Edits to a nanobody against a Nocardioidaceae oxidase-domain protein

The target is a protein from Nocardioidaceae annotated as containing a putative pyridoxamine 5'-phosphate oxidase domain, and the sequence used may be just one domain. Its site is built mainly from strands and loops, with hydrophobic side chains and several arginines.

Target sequence: MTAALVAESARRSRVCWLSYAYDEAGDRVRVEGRLVWHLWHEDALVVLSCPGPAEQVLPGIDRTGRVEVTMRSKDTKGRLLTWTGMVEVVEVGTASWSGHVEALLGVRLNLPDVDAAREDWAEHGIIVRIRPLPAPVG

The binder is a 118-residue nanobody, starting from: QVQLVETGGGLVQAGGSLRLSCATSGFTYSFYVMGWYRQAPGKERELVASITNDGTINYADSVKGRFTISRDNAKNTISLEMNSLKPDDTAVYYCNISPIGNDETQNWGQGTQVTVSS

Predicted complex (target, then binder):
């Protein structure tokens, strides 16, 4: 599995399936094959979680360190490609947050009120970056 | 208000074909999945086929190779081509649309009956 295949596959689709586990109230909760929309941005899969009737919610995504990502491969057969990523939460109120929000808004063209989305995502949302493991060293 | 209208159901002999259609309107989701589900008497509703707005398709194992889902890019309309129909395909077929990754928001049509006779 090459980093180039992962990146190209992620650029060619907007949806993938995430599988991960997180701790909640002393229990290990598993999320299996959750369909999400995403954006490949600056060498990571970027995913937004935000409550709302038209939004996606990824329970515990900010409390897991790793996730299994399944997506359509860019190869000629469109086979499923599965890779493990390291999860990094983007901190609200930073330049990085603002950059990721604008990138996500760029692919979300049908929002009725972009300014309201920015505020709602900052108040209630979680943005994560999922990078293929192992992360580059040095 | 989200509206879903299924058409194309009916009675057909085993081995025959039908084409279902679902017209949708009244939603503003950026990322969504549209799908066909079916429910036979005394059974739970099950996914038959789904397609996301970016074209990612999924089929139940029981219909792979026989059914084809497609989407009209211009008209928020999906179709289900059903070939080689079997009596076990008899059910009410429902269209659904939901935002990707949202378990709470589900929009269902009224359903269309498909009956496959021996």
């Amino acid at each position: 599995m090459t980093a180039a295949l992962v990146a190209e596959s992620a650029r060619r689709s907007r949806v993938c399936w995430l599988s991960y586990a997180y701790d909640e109230a002393g229990d290990r909760v598993r999320v299996e094959g959750r369909l999400v929309w995403h954006l490949w941005h600056e060498d990571a899969l970027v995913v937004l979680s935000c409550p709302g009737p038209a939004e996606q919610v990824l329970p515990g995504i900010d409390r897991t360190g790793r996730v299994e990502v399944t997506m359509r491969s860019k190869d000629t057969k469109g086979r499923l490609l599965t890779w493990t990523g390291m999860v990094e939460v983007v901190e609200v109120g930073t330049a990085s947050w603002s950059g990721h929000v604008e990138a996500l808004l760029g692919v979300r063209l049908n929002l009725p009120d972009v300014d309201a989305a920015r505020e709602d995502w900052a108040e209630h949302g979680i943005i994560v970056r999922i990078r293929p493991l192992p992360a580059p060293v040095g | 208000q989200v509206q879903l209208v299924e058409t194309g159901g009916g009675l057909v002999q085993a081995g025959g074909s039908l084409r279902l259609s679902c017209a949708t309107s009244g939603f503003t989701y950026s990322f969504y999945v549209m799908g066909w589900y079916r429910q036979a008497p005394g059974k739970e509703r099950e996914l038959v086929a789904s397609i996301t707005n970016d074209g990612t398709i999924n089929y139940a194992d029981s219909v792979k190779g026989r059914f084809t889902i497609s989407r009209d890019n211009a008209k928020n309309t999906i179709s289900l081509e059903m070939n080689s129909l079997k009596p076990d395909d008899t059910a009410v077929y429902y269209c659904n649309i939901s935002p990707i990754g949202n378990d709470e928001t589900q929009n269902w049509g009224q359903g269309t009956q498909v009956t496959v006779s021996s």

Numbering runs sequentially along each chain and follows no antibody scheme. All structures and binding outcomes here are computed by a model, not measured.

At the start, the binder's CDR1 lies against target R14, W37, A54, V107 and R108. CDR2 meets target R14, V15, W17 and R72. CDR3 follows the target's R34 to W37 strand and G52 to V57 loop, with a salt bridge from binder D103 to target R34. Each mutant is compared with the incumbent, the best design up to that point, and every edit is to the binder.

The first mutant is N102→S in CDR3, where the asparagine hydrogen-bonds to the backbone of target G52, P53 and E55. Predicted affinity falls sharply, and the model cannot place the binder with confidence. Serine is shorter and has only a hydroxyl, so it probably cannot span the loop as the amide does.

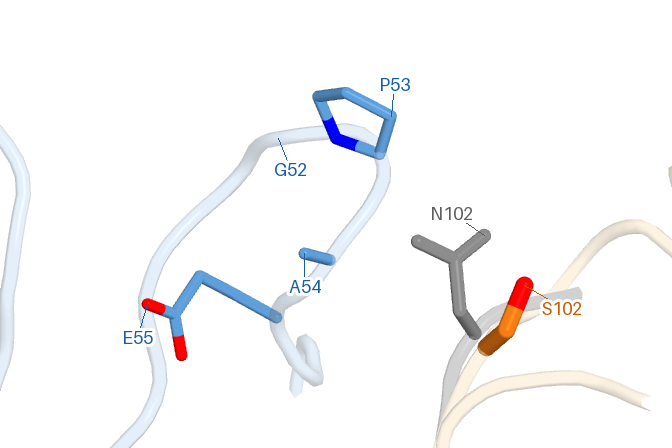
N102→S beside target G52, P53, A54 and E55, with the old side chain gray, the new one orange and target residues blue. Throughout, dashed lines are the polar contacts of just the one model drawn; the description keeps to bonds found in a majority of the models.

Y29→L/I100→V changes a CDR1 tyrosine that rests on target A54 and a CDR3 isoleucine that nestles against target L35, V36 and W37. The pair ranks far lower and has no reliable pose. Both side chains shrink, which may loosen the fit, but this mutant cannot apportion the loss.

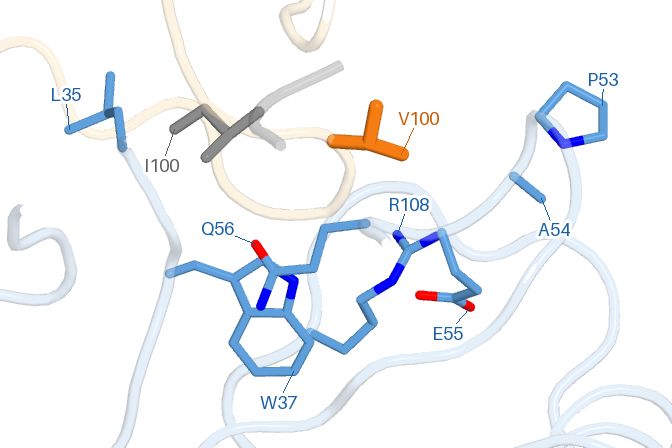
I100→V with target L35, W37, P53 to Q56 and R108.

In CDR2, I57→Y replaces a residue whose contact is a hydrogen bond from its backbone to target R72. The mutant is favored by the calculation and becomes the incumbent. The backbone bond remains, and the tyrosine now also lies against R72. An aromatic ring suits the flat, charged end of an arginine, which may explain the gain.

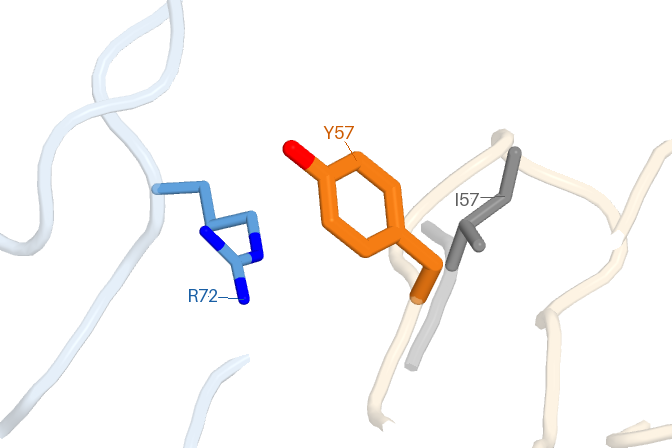
I57→Y next to target R72.

F31→A removes the CDR1 ring that sits among target R14, W37, V107 and R108. This is expected to be a much weaker binder, and its placement is uncertain. A methyl group presumably leaves most of that space empty.

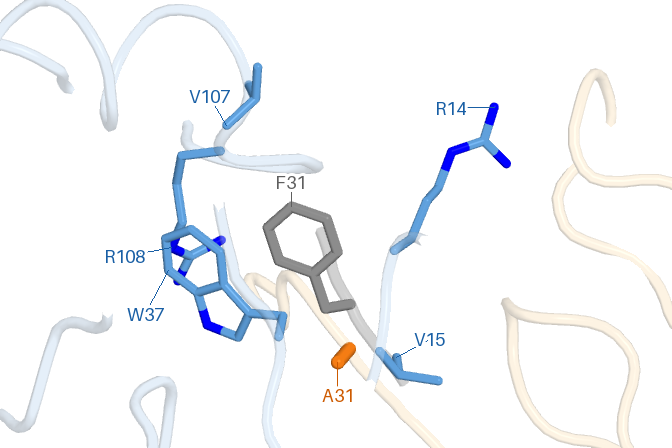
F31→A among target R14, V15, W37, V107 and R108.

Y29→L then appears alone, again replacing the ring that touches target A54. It ranks far below the incumbent. L29 leaves A54 and makes a backbone hydrogen bond to target N110. CDR3 contacts shift too: binder I100 trades target W37 for V15, and binder G101 gains a backbone bond to target L35. The tyrosine may help hold both loops in position. This edit is costly enough by itself that the earlier pair says little about I100→V.

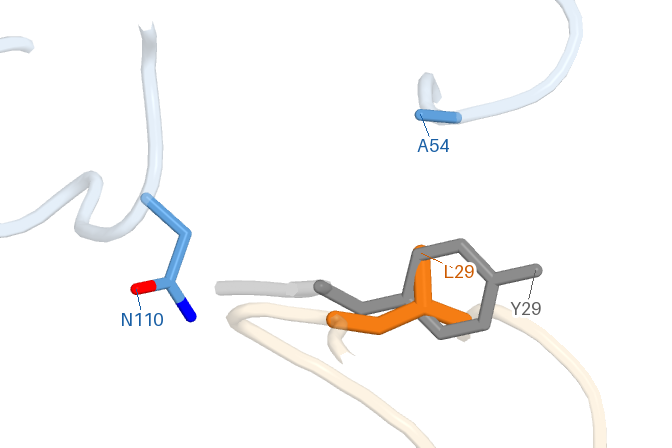
Y29→L with target A54 and N110.

S30→W/D54→W puts tryptophans at two polar positions. In the incumbent, CDR1's S30 touches target R108 and hydrogen-bonds to it and to the L109 backbone, while CDR2's D54 bonds to the target's R14 backbone and contacts R14 and V15. The calculation strongly disfavors the mutant and settles on no trustworthy pose. Either large ring could crowd the interface and break those bonds.

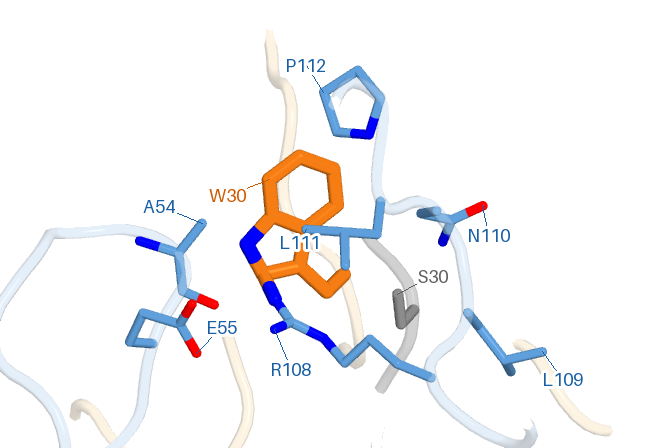
S30→W with target A54, E55 and R108 to P112.

S30→I/T56→D replaces the same serine, along with a CDR2 threonine that leans on target V15, W17 and R72. Predicted affinity drops steeply, leaving the binding geometry unresolved. Isoleucine has no side-chain hydrogen bond to offer, and aspartate brings charge to a partly hydrophobic patch, so either could be responsible.

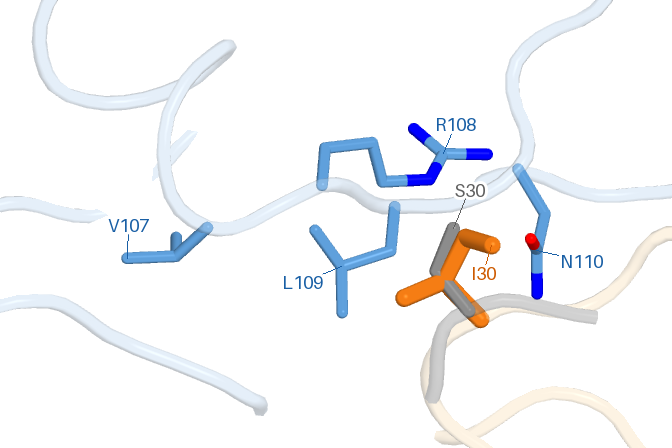
S30→I beside target V107, R108, L109 and N110.

F31→L keeps a sizeable hydrophobic residue at the spot bordered by target R14, W37, V107 and R108. It ranks much lower, with no dependable pose. Together with the alanine result, this suggests that the spot needs the size or flat aromatic face of phenylalanine, beyond mere hydrophobicity.

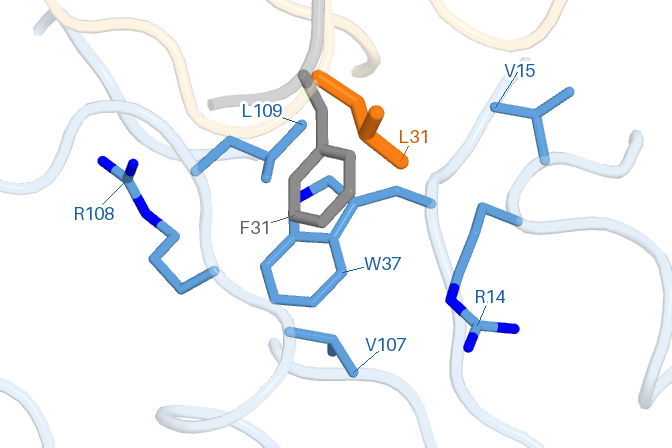
F31→L surrounded by target R14, V15, W37 and V107 to L109.

Y57→K/P99→Y swaps out the tyrosine against target R72 and the CDR3 proline against target A54. A far weaker binder is expected, and the model is unsure where it sits. Lysine would put positive charge beside an arginine, while losing proline could relax the shape of CDR3. The two effects cannot be separated here.

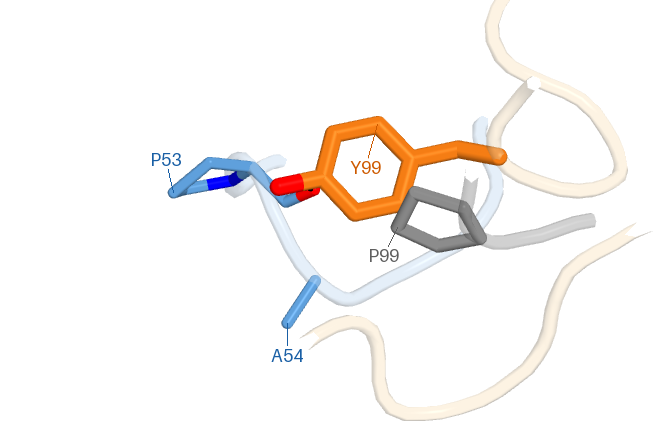
P99→Y near target P53 and A54.

T28→S/Y29→L alters neighbors in CDR1: the threonine only grazes target N110, and the tyrosine contacts target A54. The mutant is heavily disfavored by the calculation and is not confidently docked. Y29→L alone already carries a large penalty, and the serine evidently does not rescue it.

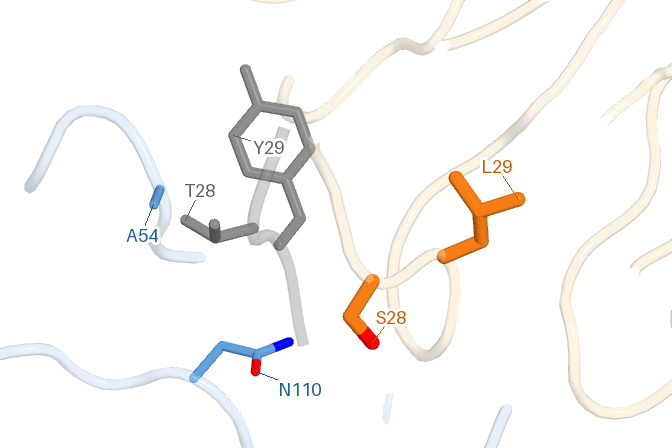
T28→S/Y29→L laid onto the incumbent's pose, with target A54 and N110.

V33→A/Y57→P trims a CDR1 valine that touches target L35 and replaces the tyrosine that lies against and bonds to target R72. It ranks far lower, and no credible pose emerges. Proline removes the ring and constrains the backbone, while alanine offers L35 less surface. Both are plausible costs.

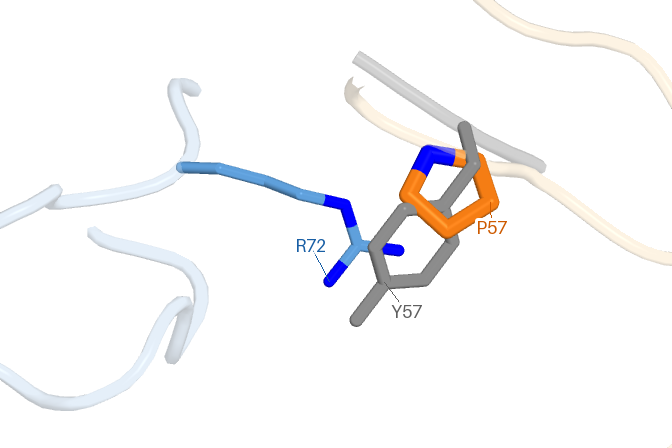
Y57→P laid onto the incumbent's pose, beside target R72.

S30→D/N53→D introduces two carboxylates. The serine bonds to target R108 and the L109 backbone, whereas N53 in CDR2 has no consistent target contact. Predicted affinity rises, and both edits join Y57 in the new incumbent. D30 forms a salt bridge with R108, keeps the L109 bond, and lies against target N110, bonding to its backbone and side chain. D53 still makes no lasting contact. The contacts point to D30, a small acceptor suited to an arginine and exposed backbone, but neither edit is tested alone, and D53 could contribute through its charge.

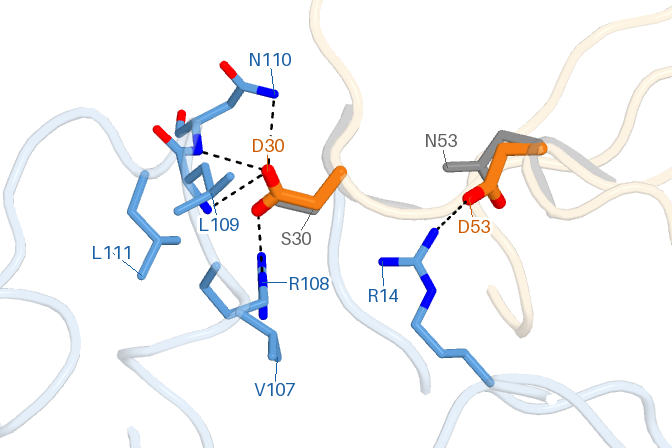
S30→D/N53→D with target R14 and V107 to L111.

D54→G/T105→V removes two polar side chains that bond to the target's backbone, D54 at R14 and CDR3's T105 at P53. The mutant ranks lower. G54 has no persistent contact, and V105 touches P53 without a hydrogen bond. The lost bonds probably account for the decline, in unknown shares.

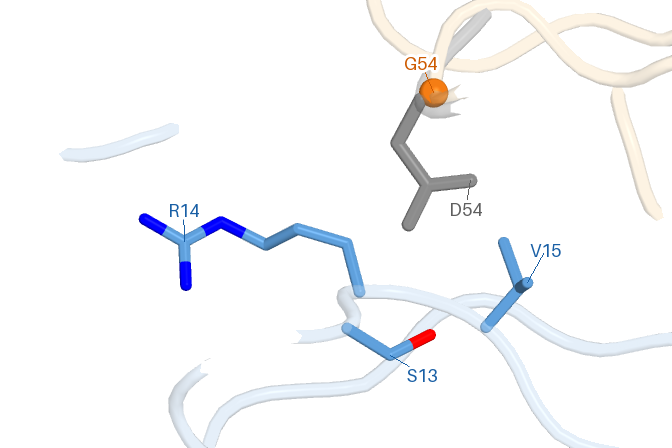
D54→G near target S13, R14 and V15.

G101→P changes a CDR3 glycine whose backbone bonds to target R34 and to the backbone of target V57. Predicted affinity falls a long way, and the pose becomes unreliable. Proline lacks a backbone NH and cannot adopt many of glycine's conformations, so it likely disrupts this close approach.

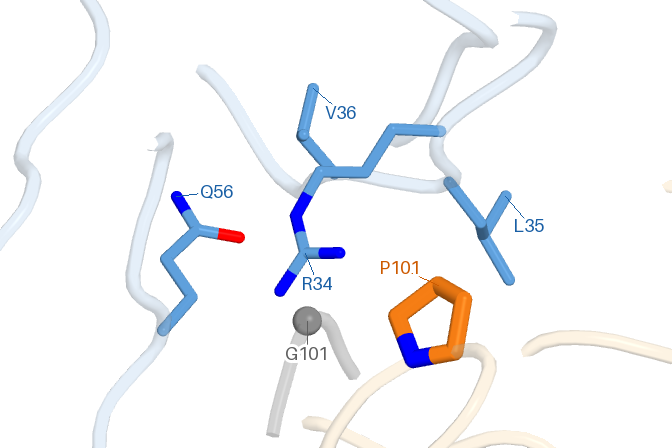
G101→P laid onto the incumbent's pose, with target R34, L35, V36 and Q56.

N102→R puts a long, charged side chain in place of the amide that bonds to the backbone of target G52, P53 and E55. The calculation disfavors it. R102 keeps the G52 and E55 bonds but loses P53. Binder I100 gains contact with target V15, but P99 leaves target A54, G101 loses its bond to target V57, and T105 loses its bond to target P53. Arginine seems to displace the loop, so asparagine appears to be a better length than either it or serine.

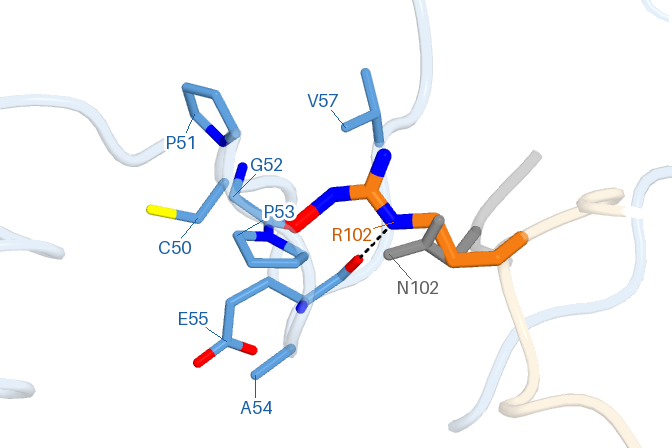
R102 replacing N102 beside target C50 to E55 and V57.

The best design overall is S30→D/N53→D/I57→Y. It ranks far higher than the start and has a confidently predicted interface.

Final sequence: QVQLVETGGGLVQAGGSLRLSCATSGFTYDFYVMGWYRQAPGKERELVASITDDGTYNYADSVKGRFTISRDNAKNTISLEMNSLKPDDTAVYYCNISPIGNDETQNWGQGTQVTVSS

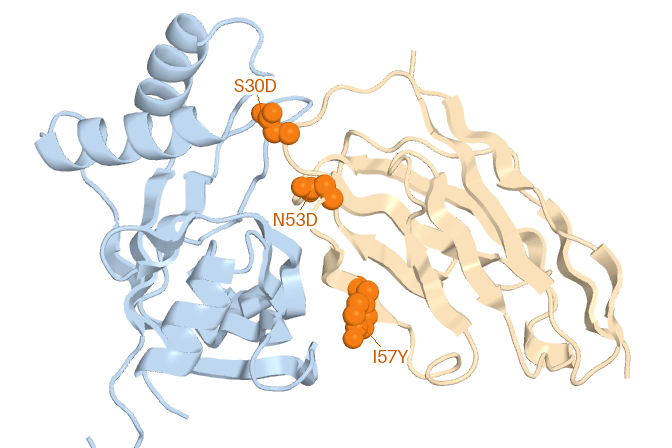
The final complex, with the target pale blue, the binder pale orange and the side chains that differ from the start as orange spheres.

Against this target, the predictions favor aromatic side chains at three binder positions: F31 against target W37, V107 and R108, Y57 against target R72, and Y29, where leucine is a poor substitute. In CDR3 they favor G101 for backbone pairing and N102 for bonding to the target's G52 to E55 loop. They also favor a small acidic residue at position 30, facing target R108 to N110, although that gain comes together with D53.

Evidence from paired edits only tentatively supports keeping polar D54 and T105, P99, and the nonpolar contacts of V33 and T56. I100 and D103 sit in the modelled interface, but neither is tested alone. The calculations argue against smaller aliphatic residues at 29 or 31, proline at 101, and serine or arginine at 102. With less certainty, they also argue against bulky hydrophobic residues at 30 or 54 and lysine or proline at 57.